User: What surface does this minibinder cover on its target, a RimJ/RimL family protein N-acetyltransferase from Glycomyces?

Target sequence: MSPILETERLALRPLAAADAEALAAINADPEVMRYIGGGSPLTAEETEARTAKAEAHWDAHGWGVFAVSERDTGALVGWAALATPAFLPEILPATELGWRVKRDRWGRGYAPEAARAVLGFAFGELGLDRVVSCIHSENAASIRVAEKLGMTLERVTVVPGHEVPCSVYELKA

Starting binder: DELRRAFERLLERFEKDLPIIIEYLYDEAKKIGDPERAERVAASLLGDFFDAFIEKLASAVRRHR

Reply: It covers a patch running from a target helix bearing K53, A60 and H61, across the stretch from T84 to P93, to the loop around P160. Binder helix 1 sets D17 and I20 against target P89 and pairs R13 with target E90. Helix 2 offers D48 and D51 to target K53, while its K56 hydrogen-bonds to the backbone of target F87. All structures and effects on binding here are computed, not measured.

User: Taking the start as the incumbent, the design to beat, what do D17E and I20E do?

Reply: Predicted affinity decreases sharply. Both original side chains rest on target P89, and the new design has no reliable placement. Proline's ring is nonpolar, so replacing isoleucine with a carboxylate beside another acid is probably costly.

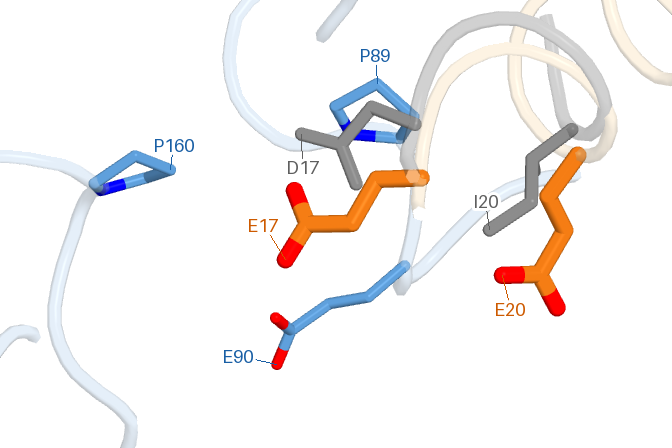
D17E and I20E on the incumbent's pose near target P89, E90 and P160, with old side chains gray, new ones orange and target residues blue. Here and below, any dashes link polar atoms that lie close in one sampled model; the text counts only contacts that most of the models share.

User: What about I21L with L45M?

Reply: This pair decreases predicted affinity. Binder L21 reaches target P89, where isoleucine only grazed A86 and L92, but binder M45 keeps target T84 and loses H61. The binder's S44, K56 and R63 also lose hydrogen bonds, which may outweigh new links from its R9 and R13 to target E163 and V158.

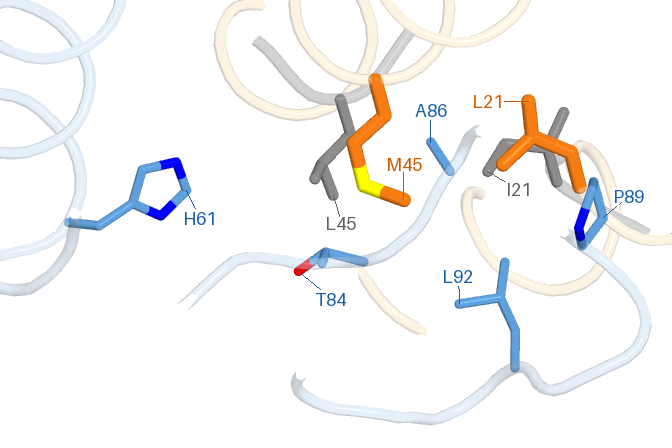
L45M and I21L beside target H61, T84, A86, P89 and L92.

User: And F49W with K56R, both on helix 2?

Reply: Predicted affinity decreases. Binder R56 keeps the bond to target F87 and adds one to the P160 backbone. However, binder W49 lies against target A86 instead of P89, and binder L10 leaves target P160. The bulky indole may fit poorly enough to cancel the extra bond.

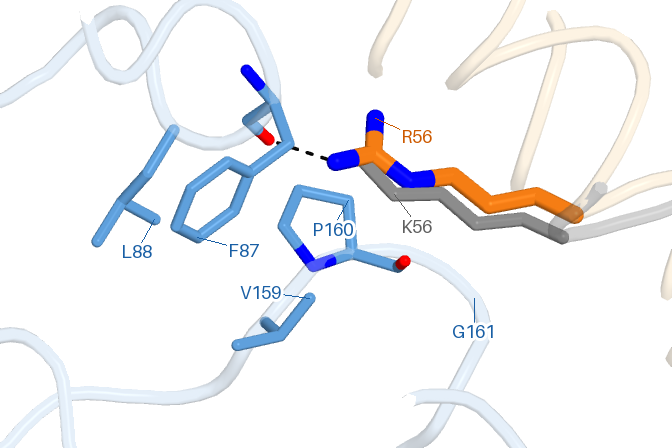
K56R among target F87, L88, V159, P160 and G161.

User: How do D17T, I20A and F49L fare?

Reply: They bring a large decrease in predicted affinity, with no dependable binding pose. All three original residues touch target P89. Trimming the isoleucine and phenylalanine plausibly dismantles the nonpolar cup around that ring.

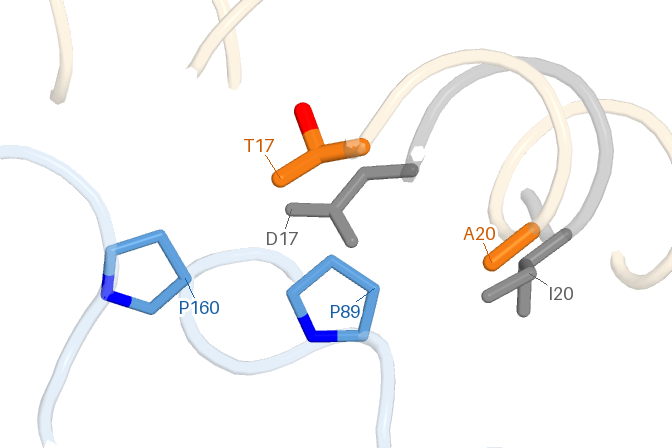
D17T and I20A near target P89 and P160.

User: What happens with L10M, R13K and R40M?

Reply: Predicted affinity decreases steeply. Binder L10 rests on target P160 and G161, whereas methionine just brushes G161. Binder K13 retains the salt bridge to target E90, and binder M40 still meets target A60, so the contacts explain little of so large a drop.

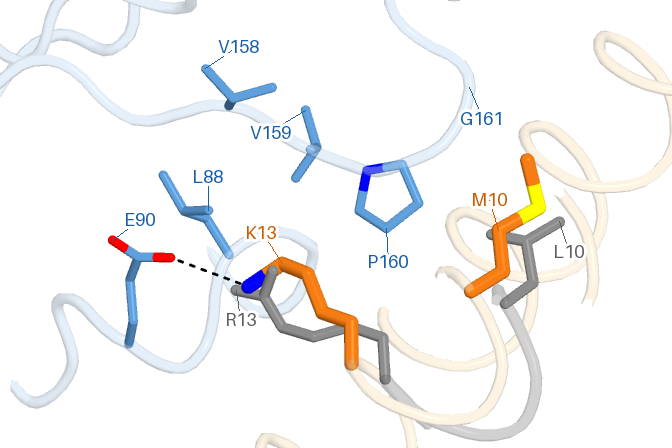
R13K and L10M with target E90, P160 and G161.

User: Suppose the mutations are R13F and F49L?

Reply: Predicted affinity decreases greatly, and the binder cannot be placed with confidence. Phenylalanine cannot form arginine's salt bridge to target E90, and leucine removes an aromatic face from target P89. Either could contribute.

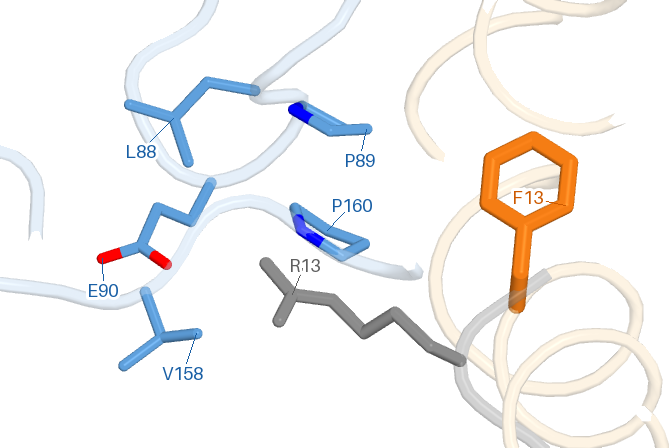
R13F near target L88, P89, E90 and P160.

User: What comes of F49Y, K56R and S59F?

Reply: Predicted affinity increases, and this design becomes the incumbent. Binder Y49 spans target A86 and P89, while binder R56 bonds to the backbones of both target F87 and P160, as arginine's several donors allow. Binder F59 covers target G38 and H162, which serine scarcely reached. The binder's I21 and L45 gain target P89 and A86, though its L45 leaves H61 and its R63 loses a bond to G161. Since K56R also accompanied F49W, the difference probably lies with tyrosine, F59 or both.

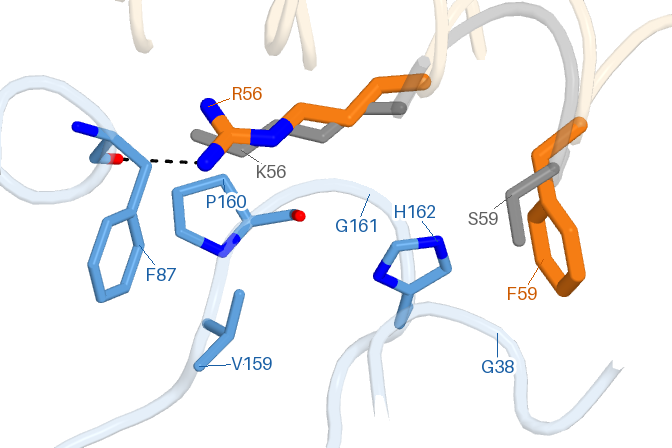
K56R and S59F with target G38, F87, P160, G161 and H162.

User: On that incumbent, what do R13D, V41P and A52M give?

Reply: A decrease in predicted affinity. Binder D13 still touches target P160 but loses the salt bridge, putting a like charge near target E90. Binder P41 and M52 keep their target partners, H61 and F87, although proline may strain helix 2.

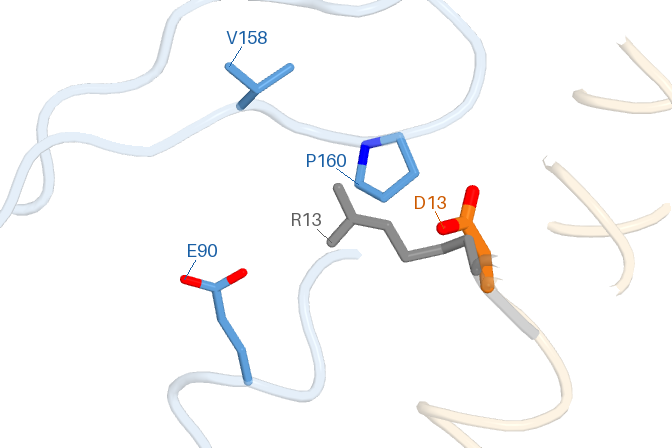
R13D beside target E90, V158 and P160.

User: How about S44G, Y49H and R56F?

Reply: Predicted affinity decreases markedly, and no trustworthy pose emerges. Glycine lacks the hydroxyl that can bond to target H61, histidine offers target A86 and P89 a smaller, more polar ring, and phenylalanine's side chain cannot donate bonds to the target backbone. These costs may add up.

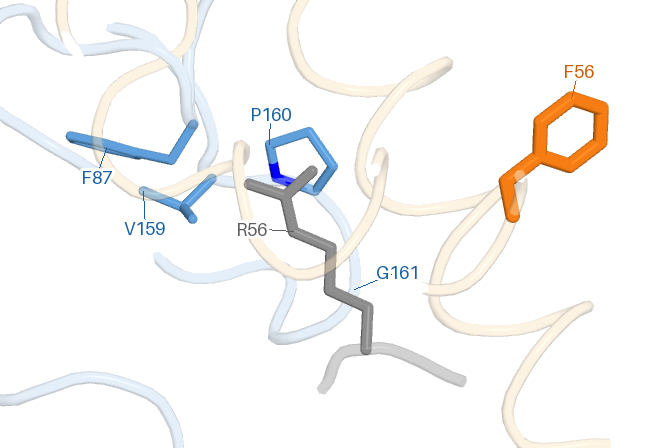
R56F on the incumbent's pose near target F87, V159, P160 and G161.

User: What is the result of D17F, G47W and F59E?

Reply: A large decrease in predicted affinity, with the pose left uncertain. Big rings replace aspartate at target P89 and glycine near target K53, possibly crowding them, while a charge replaces the ring lying on target G38 and H162.

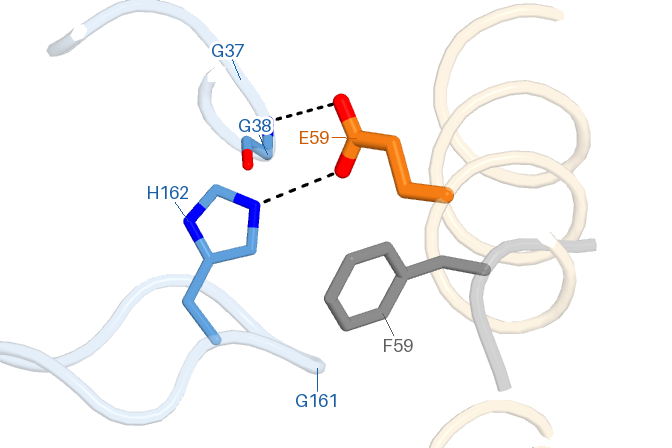
F59E near target G37, G38, G161 and H162.

User: And R13Y, I20E and R56Q?

Reply: Predicted affinity decreases heavily, without a credible docked arrangement. The design gives up the arginines that engage target E90 and the F87 and P160 backbones. It also repeats I20E, consistent with a charge there suiting target P89 poorly, though that mutation is not isolated.

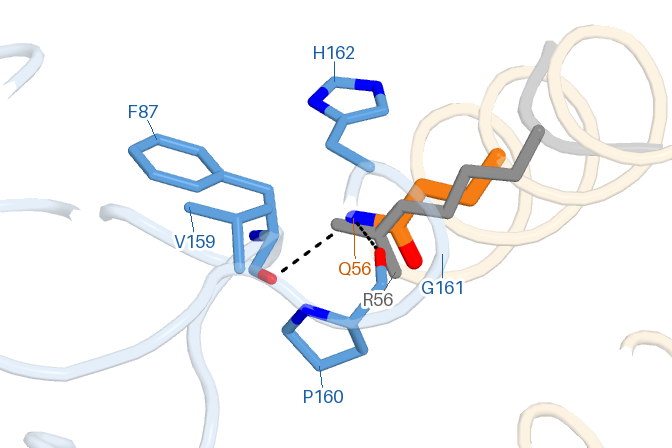
R56Q near target F87, P160, G161 and H162.

User: What do A52M and E55Y do?

Reply: They strongly decrease predicted affinity. Binder M52 stays on target F87, but Y55 loses glutamate's hydrogen bond to target H162 and finds no lasting partner. Binder R40 also leaves target A60. The lost bond need not be the cause, since methionine may be too large for alanine's place.

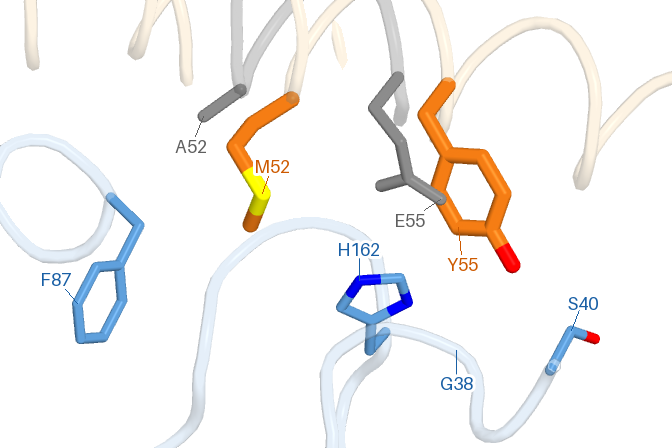
E55Y and A52M with target G38, S40, F87 and H162.

User: How does a design with L10F, G47E and Y49W compare?

Reply: Its predicted affinity decreases sharply. Binder W49 only skims target A86 and P89, where tyrosine sat snugly, again suggesting that indole is too big. Binder F10 loses a faint touch on target G161, and binder E47, like glycine, hardly meets target K53. The binder's R40 and L45 also slip off target A60 and A86.

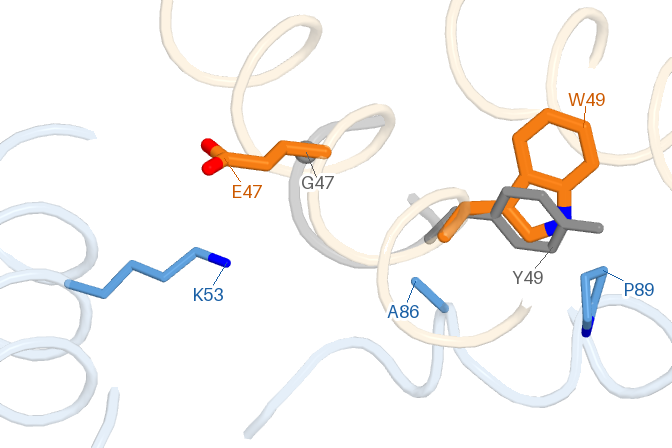
Y49W and G47E beside target K53, A86 and P89.

User: What about D17F with E55H?

Reply: Predicted affinity decreases by a wide margin, and the pose is unresolved. The mutations replace the aspartate against target P89 and the glutamate bonded to target H162. Every design altering binder D17 loses its pose, hinting that this short side chain matters, but each carries other mutations.

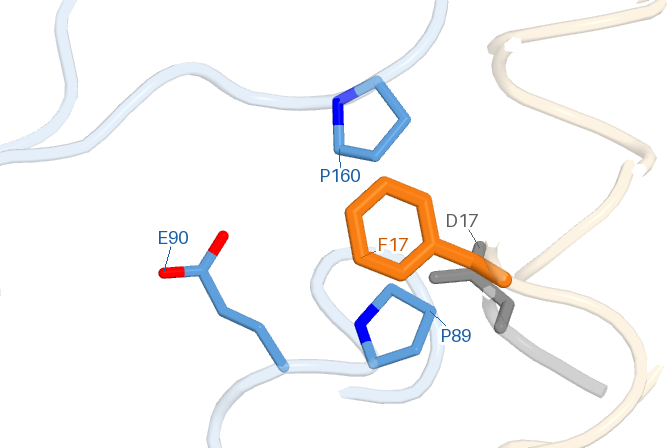
D17F near target P89, E90 and P160.

User: And I21V with L45V?

Reply: These increase predicted affinity, and both carry forward into a new incumbent. Binder V21 keeps target P89, while binder V45 holds target T84 and releases A86. Binder S44 now nestles against target H61. Smaller side chains may let the helices settle closer, which would fit the poorer showing of leucine and methionine at these positions.

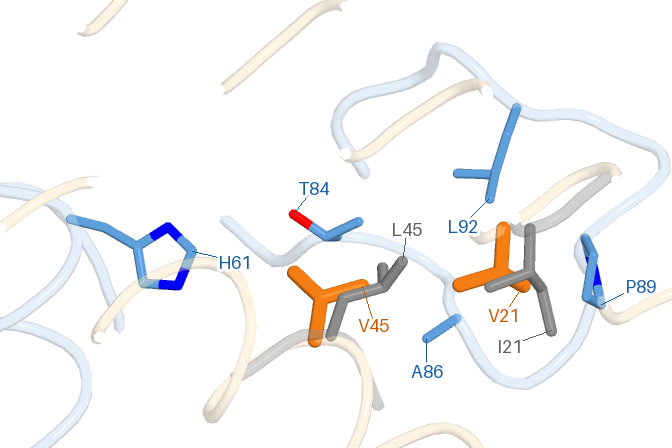
L45V and I21V with target H61, T84, A86, P89 and L92.

User: What follows from D1S, R4E and F7R?

Reply: Predicted affinity decreases substantially. None of these binder positions has a stable target contact before or after, so the contacts offer no explanation; binder F59 even gains target G161. Perhaps binder F7 supports the packing between the helices.

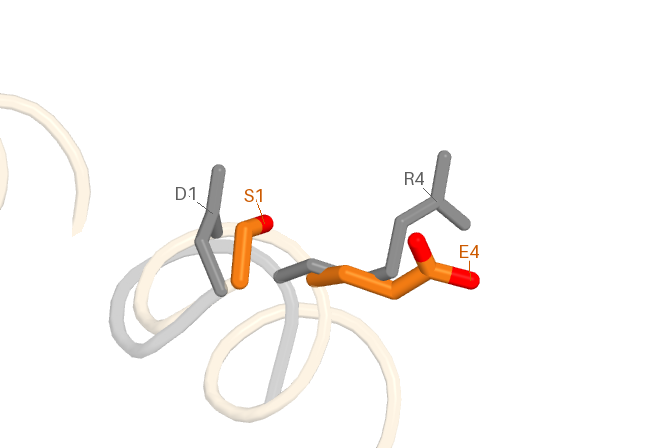
D1S and R4E, with no target residue near enough to draw.

User: How do R13Q, E55D and F59Y fare?

Reply: Predicted affinity is essentially unchanged, so the incumbent stays. Binder Q13 keeps target P160 without the E90 salt bridge, and the shorter binder D55 loses target H162 and just grazes R50. The ring at binder position 59 shifts from target H162 to G38. Both polar links appear dispensable, unless tyrosine compensates.

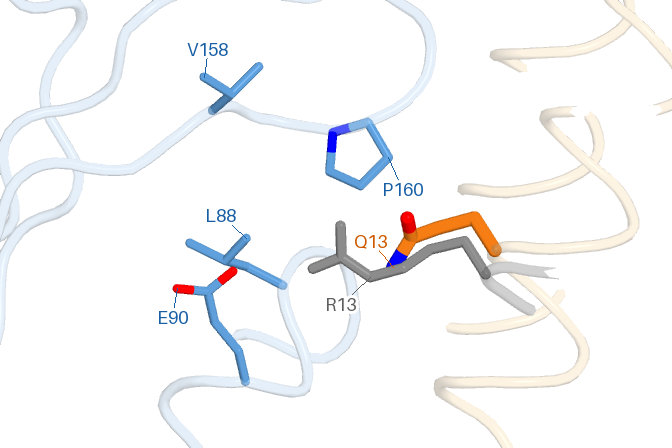
R13Q beside target L88, E90, V158 and P160.

User: What do E15L and R40K change?

Reply: Predicted affinity holds about level, and the incumbent remains. Binder position 15 has no persistent target contact either way, and binder K40 lies on target A60 as arginine did, presumably through a similar aliphatic stem. Binder E55 loses its bond to target H162 at no apparent cost.

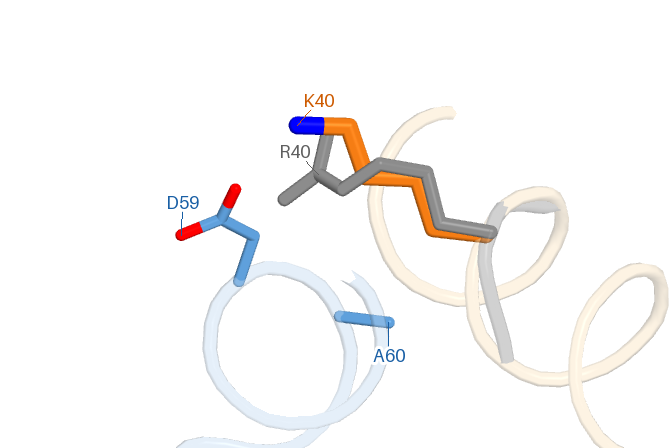
R40K next to target D59 and A60.

User: Which design is best overall?

Reply: The one carrying I21V, L45V, F49Y, K56R and S59F. Its predicted affinity is far above the start's, and its interface is modelled with confidence.

Its sequence: DELRRAFERLLERFEKDLPIVIEYLYDEAKKIGDPERAERVAASVLGDYFDAFIERLAFAVRRHR

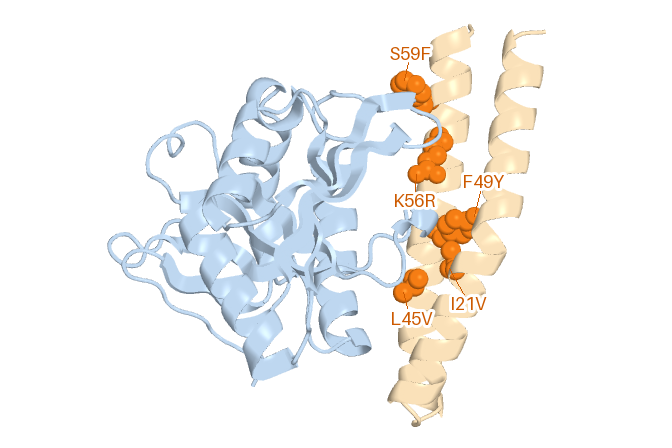
The whole final complex, with the target pale blue, the binder pale orange and side chains that differ from the start as orange spheres.

User: So what does this target want from a binder?

Reply: The predictions favor a close fit around target P89, made by the binder's short D17, nonpolar I20 and V21, and aromatic Y49. They favor compact binder V45 at target T84, arginine at binder position 56 for the target's F87 and P160 backbones, and an aromatic ring at binder position 59 near target H162. Because mutations come in groups, these individual roles are inferences.

The best design also keeps binder Y24 on target T84, L92 and P93, and the acidic binder D48 and D51 at target K53, though none of these is varied. Small binder residues S44 and A52 meet target H61 and F87. The salt bridge from binder position 13 and the hydrogen bond from 55 look negotiable, although designs with rings there fare poorly.

Within the binder, the predictions argue against replacing D17, charge or lost bulk at 20, tryptophan or smaller side chains at 49, methionine at 52 and removing the basic donor at 56. They also caution against assuming that positions outside the interface are free to change.